The target is the ATP synthase epsilon chain from Proteiniclasticum sp. QWL-01.

Target sequence: MHLKIVTMEQTLWDEEILSIQAESPTGQFVILSHHAPLIAMTIPSPTVLTLADRQKKILYTGDGILRVLNNEVIFITDQAEWKEALDATGIRAQLATVERELTSPGAPTHLKEEKIRLTAQLKTALLPE

Starting binder sequence: MSLDEKIEQIQKLAKKLKDADSEVRYLSSKVFKGIMRYVEKPDEEAEKYIKKYLRLLKKKGKISEESAEELFDLIISVAKDLLEN

This is the structural model for those sequences.
């Protein structure tokens, strides 16, 4: 099954895979080869690729669309980052700052989105290989 | 133009915003989320969502009117391609 993962800025993946596990608002789902046509919305969460040699590659993906058609998967997401590039210590510090600012009345709306992103990035960084 | 070519063109336009501050990066990500908004419900409100964030980028002097129009058309075209099969 061919997978392409893209953001506005780059293509993070453009190769064959065995499966992709992602998360929609209704829960986690897995796409295997020859899956029926599907369009799924994704939420900020860990995404797990299983490769032909059974190795796993783990990345953070933000809000997005995953389309399955003719044994091809395109995953269009607003943000993506490989697990190995995520700095858990830095993410914890940013999250503590955002949570502190959110205790103030009238906190900017984008801080709630930042908290969701940082929480999902931290979860991704801490997943075992 | 294929879906892949449209995405590559969006990415080329986005490279001009690459060294921007965090606010410009936020606005750019909202523009790209316009694909998702349009796929959920392809209506005038989805178009207004995309135009809102393109206008904010334009107001900050980060994109031209021409680039904003091109980006809008590409975003809509990608969303339509996803919906058509």
């Amino acid at each position: 099954m061919h997978l392409k993962i893209v953001t506005m800025e780059q293509t993070l993946w453009d190769e064959e895979i065995l499966s992709i596990q992602a998360e929609s608002p209704t829960g986690q789902f897995v796409i295997l080869s020859h899956h029926a046509p599907l369009i799924a919305m994704t939420i900020p969460s860990p995404t797990v690729l299983t490769l032909a040699d059974r190795q796993k590659k783990i990345l953070y993906t933000g809000d997005g669309i995953l389309r399955v058609l003719n044994n091809e998967v395109i995953f269009i997401t607003d943000q993506a980052e490989w697990k190995e590039a995520l700095d858990a210590t830095g993410i914890r510090a940013q999250l503590a700052t955002v949570e502190r600012e959110l205790t103030s009345p009238g906190a900017p709306t984008h801080l709630k989105e930042e908290k969701i992103r940082l929480t999902a990035q931290l979860k991704t960084a801490l997943l075992p290989e | 133009m294929s879906l892949d070519e449209k995405i590559e063109q969006i990415q080329k336009l986005a490279k001009k915003l690459k060294d921007a501050d965090s606010e410009v990066r936020y606005l750019s990500s909202k523009v790209f989320k316009g694909i998702m908004r349009y796929v959920e419900k392809p209506d005038e409100e989805a178009e207004k969502y995309i135009k809102k964030y393109l206008r904010l980028l334009k107001k900050k002097g980060k994109i031209s009117e021409e680039s904003a129009e091109e980006l809008f058309d590409l975003i809509i075209s990608v969303a339509k391609d996803l919906l058509e099969n």

All structures and binding changes described here are computational predictions rather than measurements.

Binding after two substitutions, glycine in place of Ser28 and lysine in place of Glu40, is predicted to be stronger. Both lie in the binder's second helix. Position 28 only grazes the target's Met8, as serine or as glycine, while Lys40 gives up the contact that glutamate made with the target's Met41. The binder's Phe32 also loses touch with the target's Thr77. These contacts do not explain the gain, and neither substitution can be credited alone. The variant becomes the current lead.

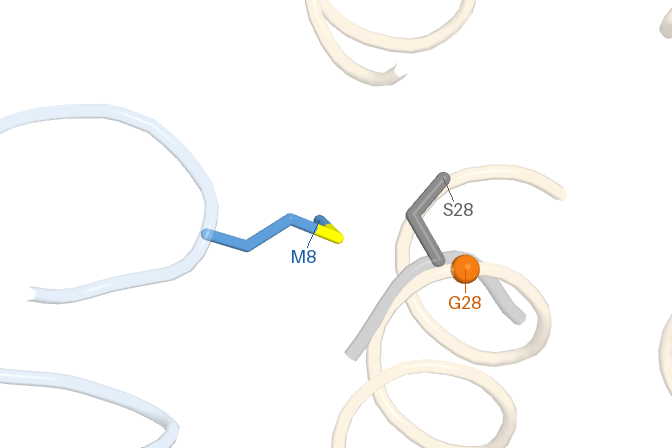
Glycine in place of Ser28 near the target's Met8, with the old side chain in gray, the new residue in orange and target residues in blue. Each close-up shows one of several predicted models, with close polar atoms joined by dashes; a bond that most other predictions lack is treated as absent in the text.

If the binder is given threonine in place of Tyr26, it will likely bind the target no differently. In the current lead, this second-helix tyrosine only brushes the target's Glu113, and threonine makes no lasting contact. The ring appears to contribute little, and the lead is unchanged.

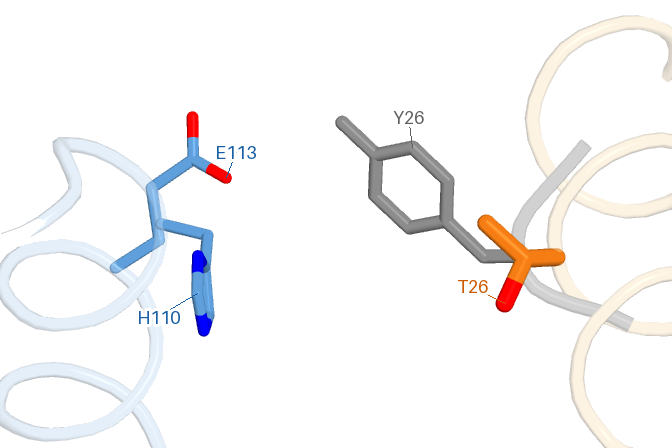
Threonine in place of Tyr26, with the target's His110 and Glu113.

If we introduce aspartate in place of Phe32, what the prediction shows is much looser binding. From the second helix, phenylalanine rests against the target's Thr7, Met8, Ile76 and Asp78. Aspartate keeps only Asp78. The likely cost is twofold: the nonpolar side chains of Met8 and Ile76 lose a partner, and a negative charge arrives beside another. The substitution is not kept.

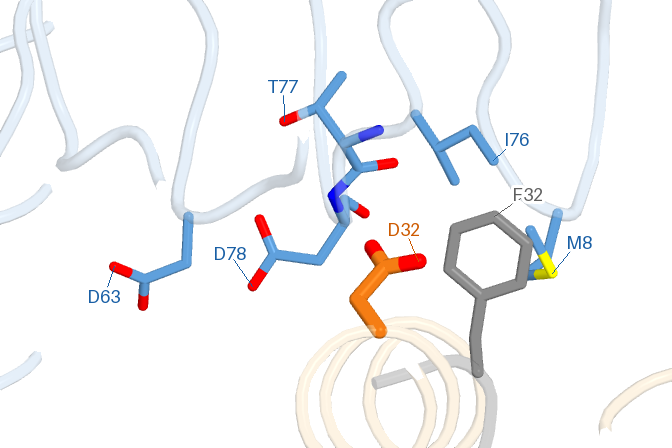
Aspartate in place of Phe32, with the old binder laid onto the new pose and the target's Met8, Asp63, Ile76, Thr77 and Asp78.

Binding after the substitution of valine for Phe32 is computed to be stronger. Valine retains the target's Met8, Ile76 and Asp78 and exchanges Thr7 for Thr77. Around it, the binder's Ile10 and Val31 now meet the target's Met8, and its Ile35 meets the target's Ile65, although Gln11, Ala14 and Lys33 of the binder lose some contact. A compact nonpolar side chain plausibly lets the neighboring residues settle against the target. This variant, which also carries Gly28 and Lys40, becomes the current lead.

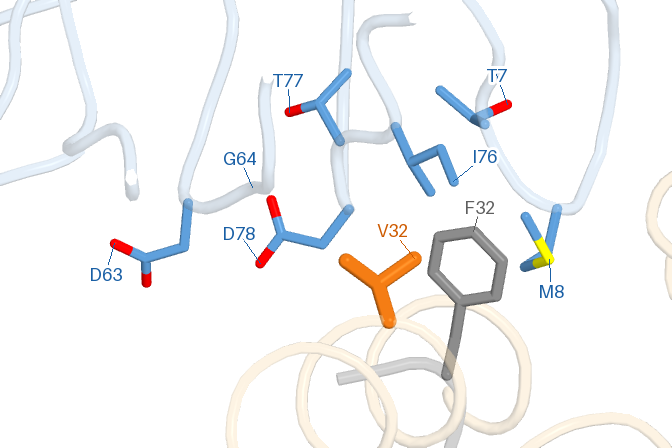
Valine in place of Phe32, with target residues including Thr7, Met8, Ile76, Thr77 and Asp78.

Given valine in place of Gln11, the binder is expected to bind the target far worse. This first-helix glutamine hydrogen-bonds to the backbone of the target's Thr7 and Gln10 while lying against Met8. Valine preserves the Met8 contact, but its side chain cannot form hydrogen bonds, and the binder's Val32 also slips off the target's Ile76. Nonpolar contact seems a poor replacement for an amide that satisfies backbone groups. Gln11 stays.

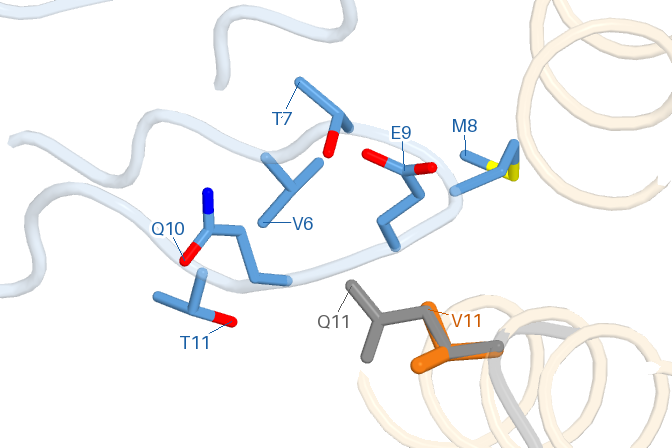
Valine in place of Gln11, with the target's stretch from Val6 to Thr11.

If we introduce methionine in place of Val32, the modelled result is looser binding. Methionine keeps the target's Met8 and Asp78 and reaches Thr7, but leaves Ile76 and Thr77. The binder's Ile7 also loses the target's Ile76, and its Gln11 shifts from Met8 toward the target's Glu9, Gln10 and Thr11. The longer chain probably disturbs the close fit that valine allows, so the lead keeps Val32.

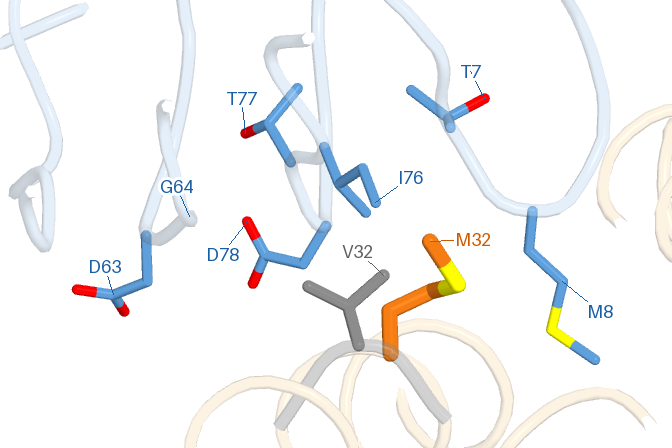
Methionine in place of Val32, with target residues including Thr7, Met8, Ile76, Thr77 and Asp78.

Binding with leucine in place of Val32 is predicted to be weaker. Leucine holds the target's Ile76, Thr77 and Asp78 but loses Met8, and new contacts from the binder's Gln11 to the target's Glu9 and Gln10 do not compensate. Phenylalanine, methionine and leucine are all hydrophobic and all larger than valine, which suggests that size matters here as well as chemistry. Leucine is set aside.

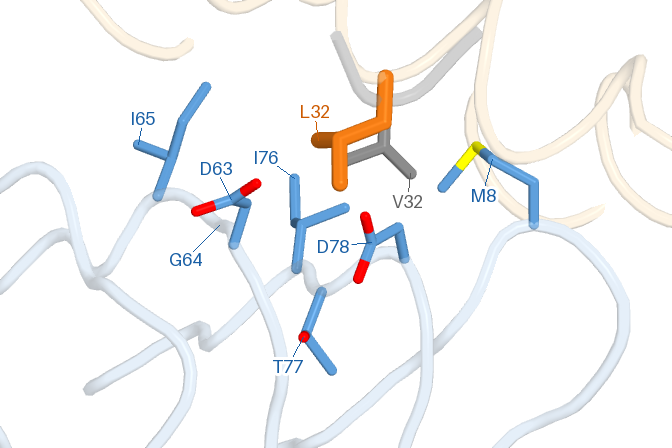
Leucine in place of Val32, with target residues including Met8, Ile76, Thr77 and Asp78.

If the binder is given isoleucine in place of Val39, it will likely bind the target worse. In the second helix, valine touches the target's Met41. Isoleucine extends this to the target's Ile39 and Ile65, and the binder's Lys40 also reaches Met41. However, the binder's Val32 comes away from the target's Met8 and Ile76. Extra bulk at one point on a helix may lift another point off the surface, so local gains can mislead. The lead retains Val39.

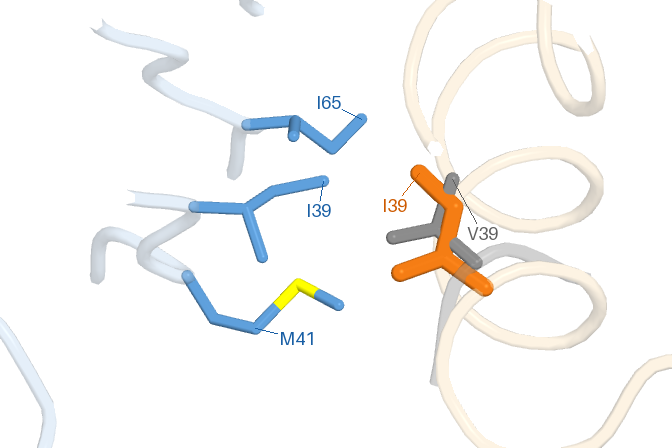
Isoleucine in place of the binder's Val39, with the target's Ile39, Met41 and Ile65.

If we introduce asparagine in place of Ile10, what we expect to see is much looser binding. Both side chains reach from the first helix to the target's Met8, but a polar amide is a poor partner for methionine. Other nonpolar contacts rearrange too: the binder's Val32 loses Met8, and its Ile7 moves from the target's Ile76 to Ile74, which the binder's Leu3 vacates. A new hydrogen bond from the binder's Ser29 to the target's Asp78 does not rescue the variant. Met8 appears to need hydrophobic surroundings, and Ile10 is retained.

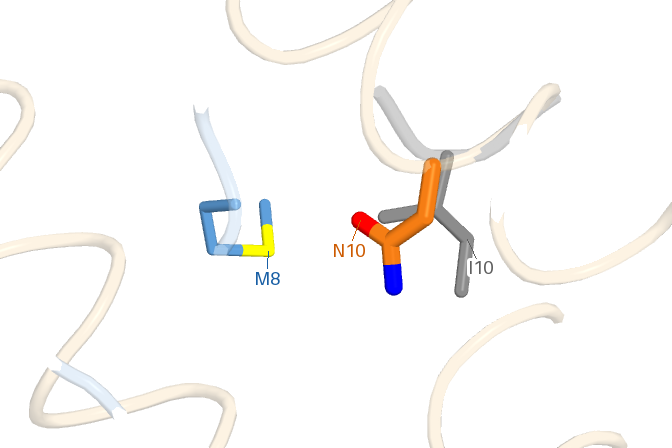
Asparagine in place of Ile10, with the target's Met8.

Binding after phenylalanine in place of Val32 and alanine in place of Leu82 is computed to be much weaker. The restored ring touches the target's Met8, Thr77 and Asp78 but misses Ile76. In the fourth helix, Leu82 lies against the target's Arg67 and Ile76, whereas alanine only skims Ile39, Ile65 and Arg67. The binder's Val31 and Ile35 lose their target contacts as well. Phenylalanine has already compared poorly with valine, and uncovering Ile76 may add to the cost, but alanine's share is not isolated. Neither substitution is kept.

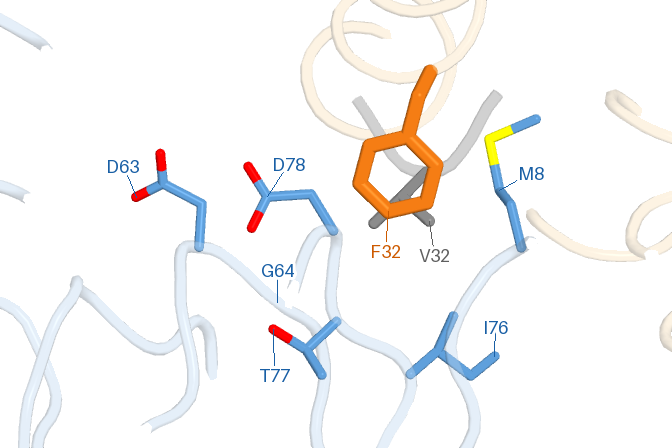
Phenylalanine in place of Val32, with target residues including Met8, Ile76, Thr77 and Asp78.

With isoleucine in place of Val31, the binder will likely bind the target about as well as before. Either side chain reaches from the second helix to the target's Met8, and the other contacts hold. This position seems to have room for an extra carbon without profiting from it. The current lead stands.

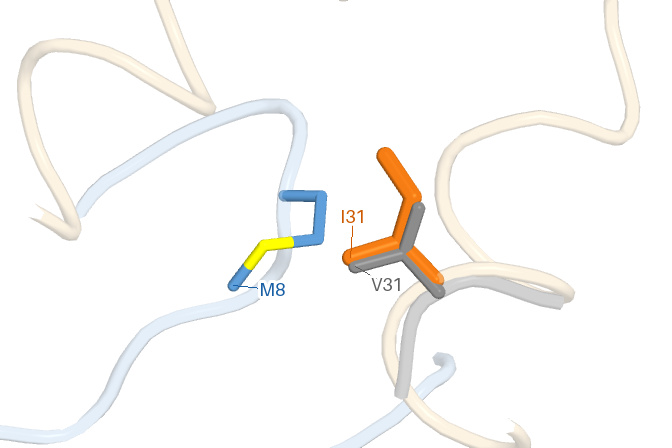
Isoleucine in place of Val31, with the target's Met8.

If we introduce methionine in place of Asp19 and arginine in place of Met36, the prediction is steady binding. Position 19, in the first helix, has no stable target contact in either form. Met36, in the second, lies across the target's Met41, Asp63, Gly64 and Ile65. Arginine keeps Met41 and Ile65, forms a salt bridge with Asp63 and hydrogen-bonds to the backbone of the target's Thr42. Meanwhile, contacts along the binder's first helix shift, with Ile7 leaving the target's Ile76 and Gln11 leaving Met8. Polar gains and packing losses may cancel, and the pair is not adopted.

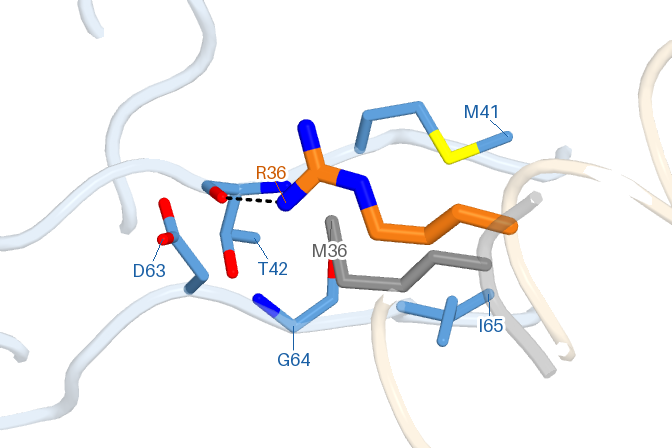
Arginine in place of Met36, with the target's Met41, Thr42, Asp63, Gly64 and Ile65.

Binding after lysine in place of Ser29 and arginine in place of Met36 is predicted to be weaker. Ser29, in the second helix, scarcely reaches the target's Asp78, while lysine lies against it without forming a salt bridge. Arg36 again pairs with the target's Asp63, and now hydrogen-bonds to the backbone of both Thr42 and Gly64. Yet the binder's Val32 loses the target's Met8 and Ile76, which may outweigh these additions. The previous variant casts suspicion on Lys29, but it also differed at position 19, so the cause is uncertain. The lead keeps Ser29 and Met36.

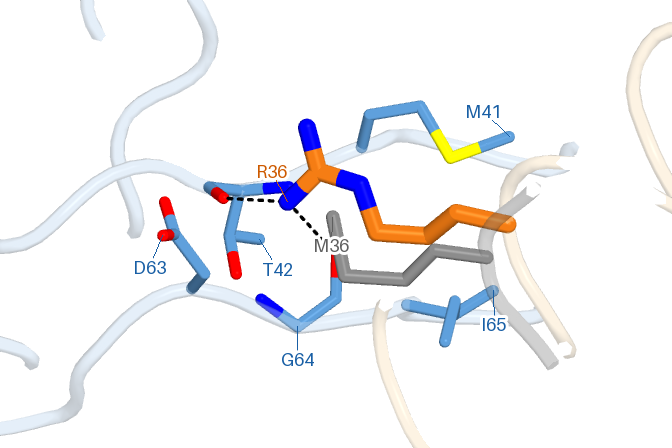
Arginine in place of Met36 in the Lys29 variant, with the target's Met41, Thr42, Asp63, Gly64 and Ile65.

If the binder is given isoleucine in place of Leu3, it will likely bind the target no differently. Leucine, near the start of the first helix, rests on the target's Ile74, and isoleucine makes only glancing contact with it. Close packing at this spot appears dispensable. Leu3 remains in the lead.

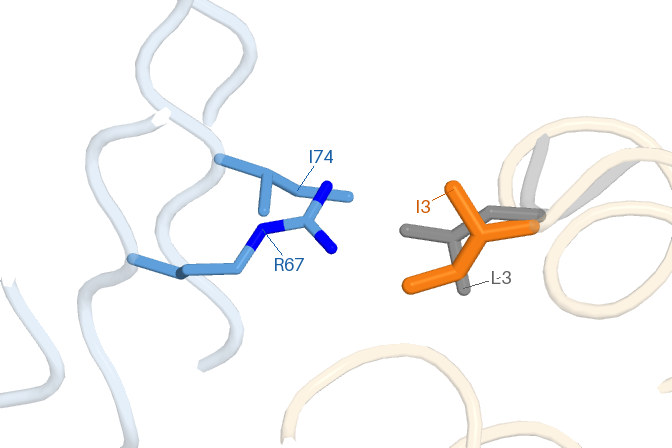
Isoleucine in place of Leu3, with the target's Arg67 and Ile74.

If we introduce arginine in place of Leu82, what the prediction gives is much looser binding. Leucine sits against the target's Arg67 and Ile76. The variant cannot be placed on the target with confidence, so its contacts are unknown. A reasonable inference is that a positive charge is unwelcome between another arginine and a nonpolar side chain. The substitution is dropped.

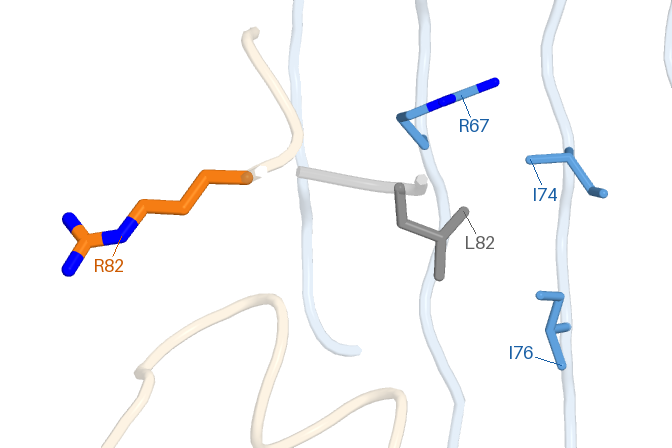
Arginine in place of Leu82, with the variant laid onto the earlier design's pose and the target's Arg67, Ile74 and Ile76.

Binding after methionine in place of Val31 and isoleucine in place of Val32 is computed to be weaker. Met31 maintains contact with the target's Met8. Ile32, like leucine before it, keeps the target's Ile76, Thr77 and Asp78 but loses Met8. A new salt bridge from the binder's Lys33 to the target's Glu113 does not make up the difference. The result fits a preference for a small residue at position 32, although Met31 may share responsibility. Both valines stay.

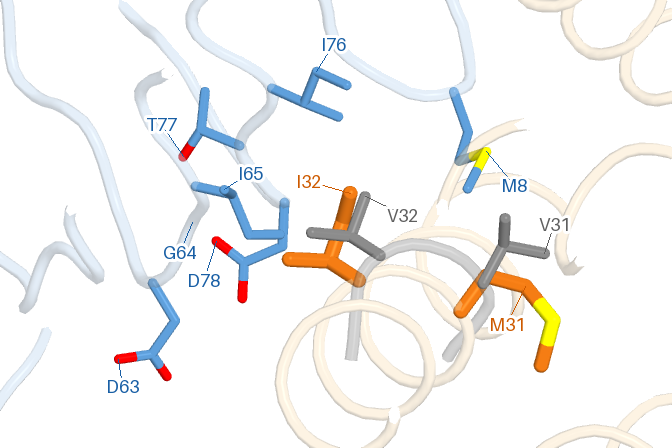
Methionine in place of Val31 and isoleucine in place of Val32, with target residues including Met8, Ile76, Thr77 and Asp78.

The best design overall carries glycine in place of Ser28, valine in place of Phe32 and lysine in place of Glu40. It is predicted to bind better than the starting binder, through a confidently modelled interface.

Final binder sequence: MSLDEKIEQIQKLAKKLKDADSEVRYLGSKVVKGIMRYVKKPDEEAEKYIKKYLRLLKKKGKISEESAEELFDLIISVAKDLLEN

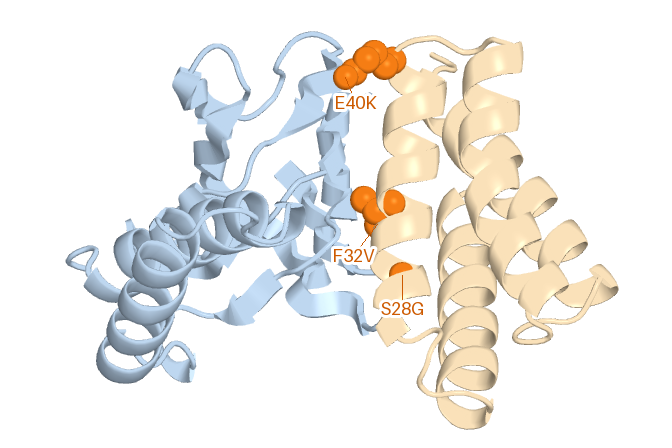
The whole final complex, with the target in pale blue, the binder in pale orange and the side chains that differ from the start as orange spheres.

The predictions favor a binder that fits nonpolar side chains closely around the target's loop residue Met8 and its strand residues Met41, Ile65 and Ile76. On the binder, position 32 does best with compact valine, which spans Met8 and Ile76. Ile10 and Val31 add hydrophobic cover for Met8, Ile7 and Leu82 flank Ile76, and Ile35, Met36 and Val39 cover Ile65 and Met41. Position 11 favors glutamine, which can hydrogen-bond to the backbone of the target's Thr7 and Gln10. The binder's Asp4 also forms a salt bridge with the target's Lys4, and its Asp81 a backbone hydrogen bond with the target's Arg67, though neither is tested by substitution.

Binder positions 3, 26 and 31 tolerate some change, and arginine at 36 is tolerated in one pairing without any gain. The predictions argue against negative charge or extra bulk at 32, extra bulk at 39, a polar residue at 10, loss of the amide at 11 and positive charge at 82. Added contacts elsewhere bring no predicted benefit when they come at the expense of packing on the target's Met8 and Ile76.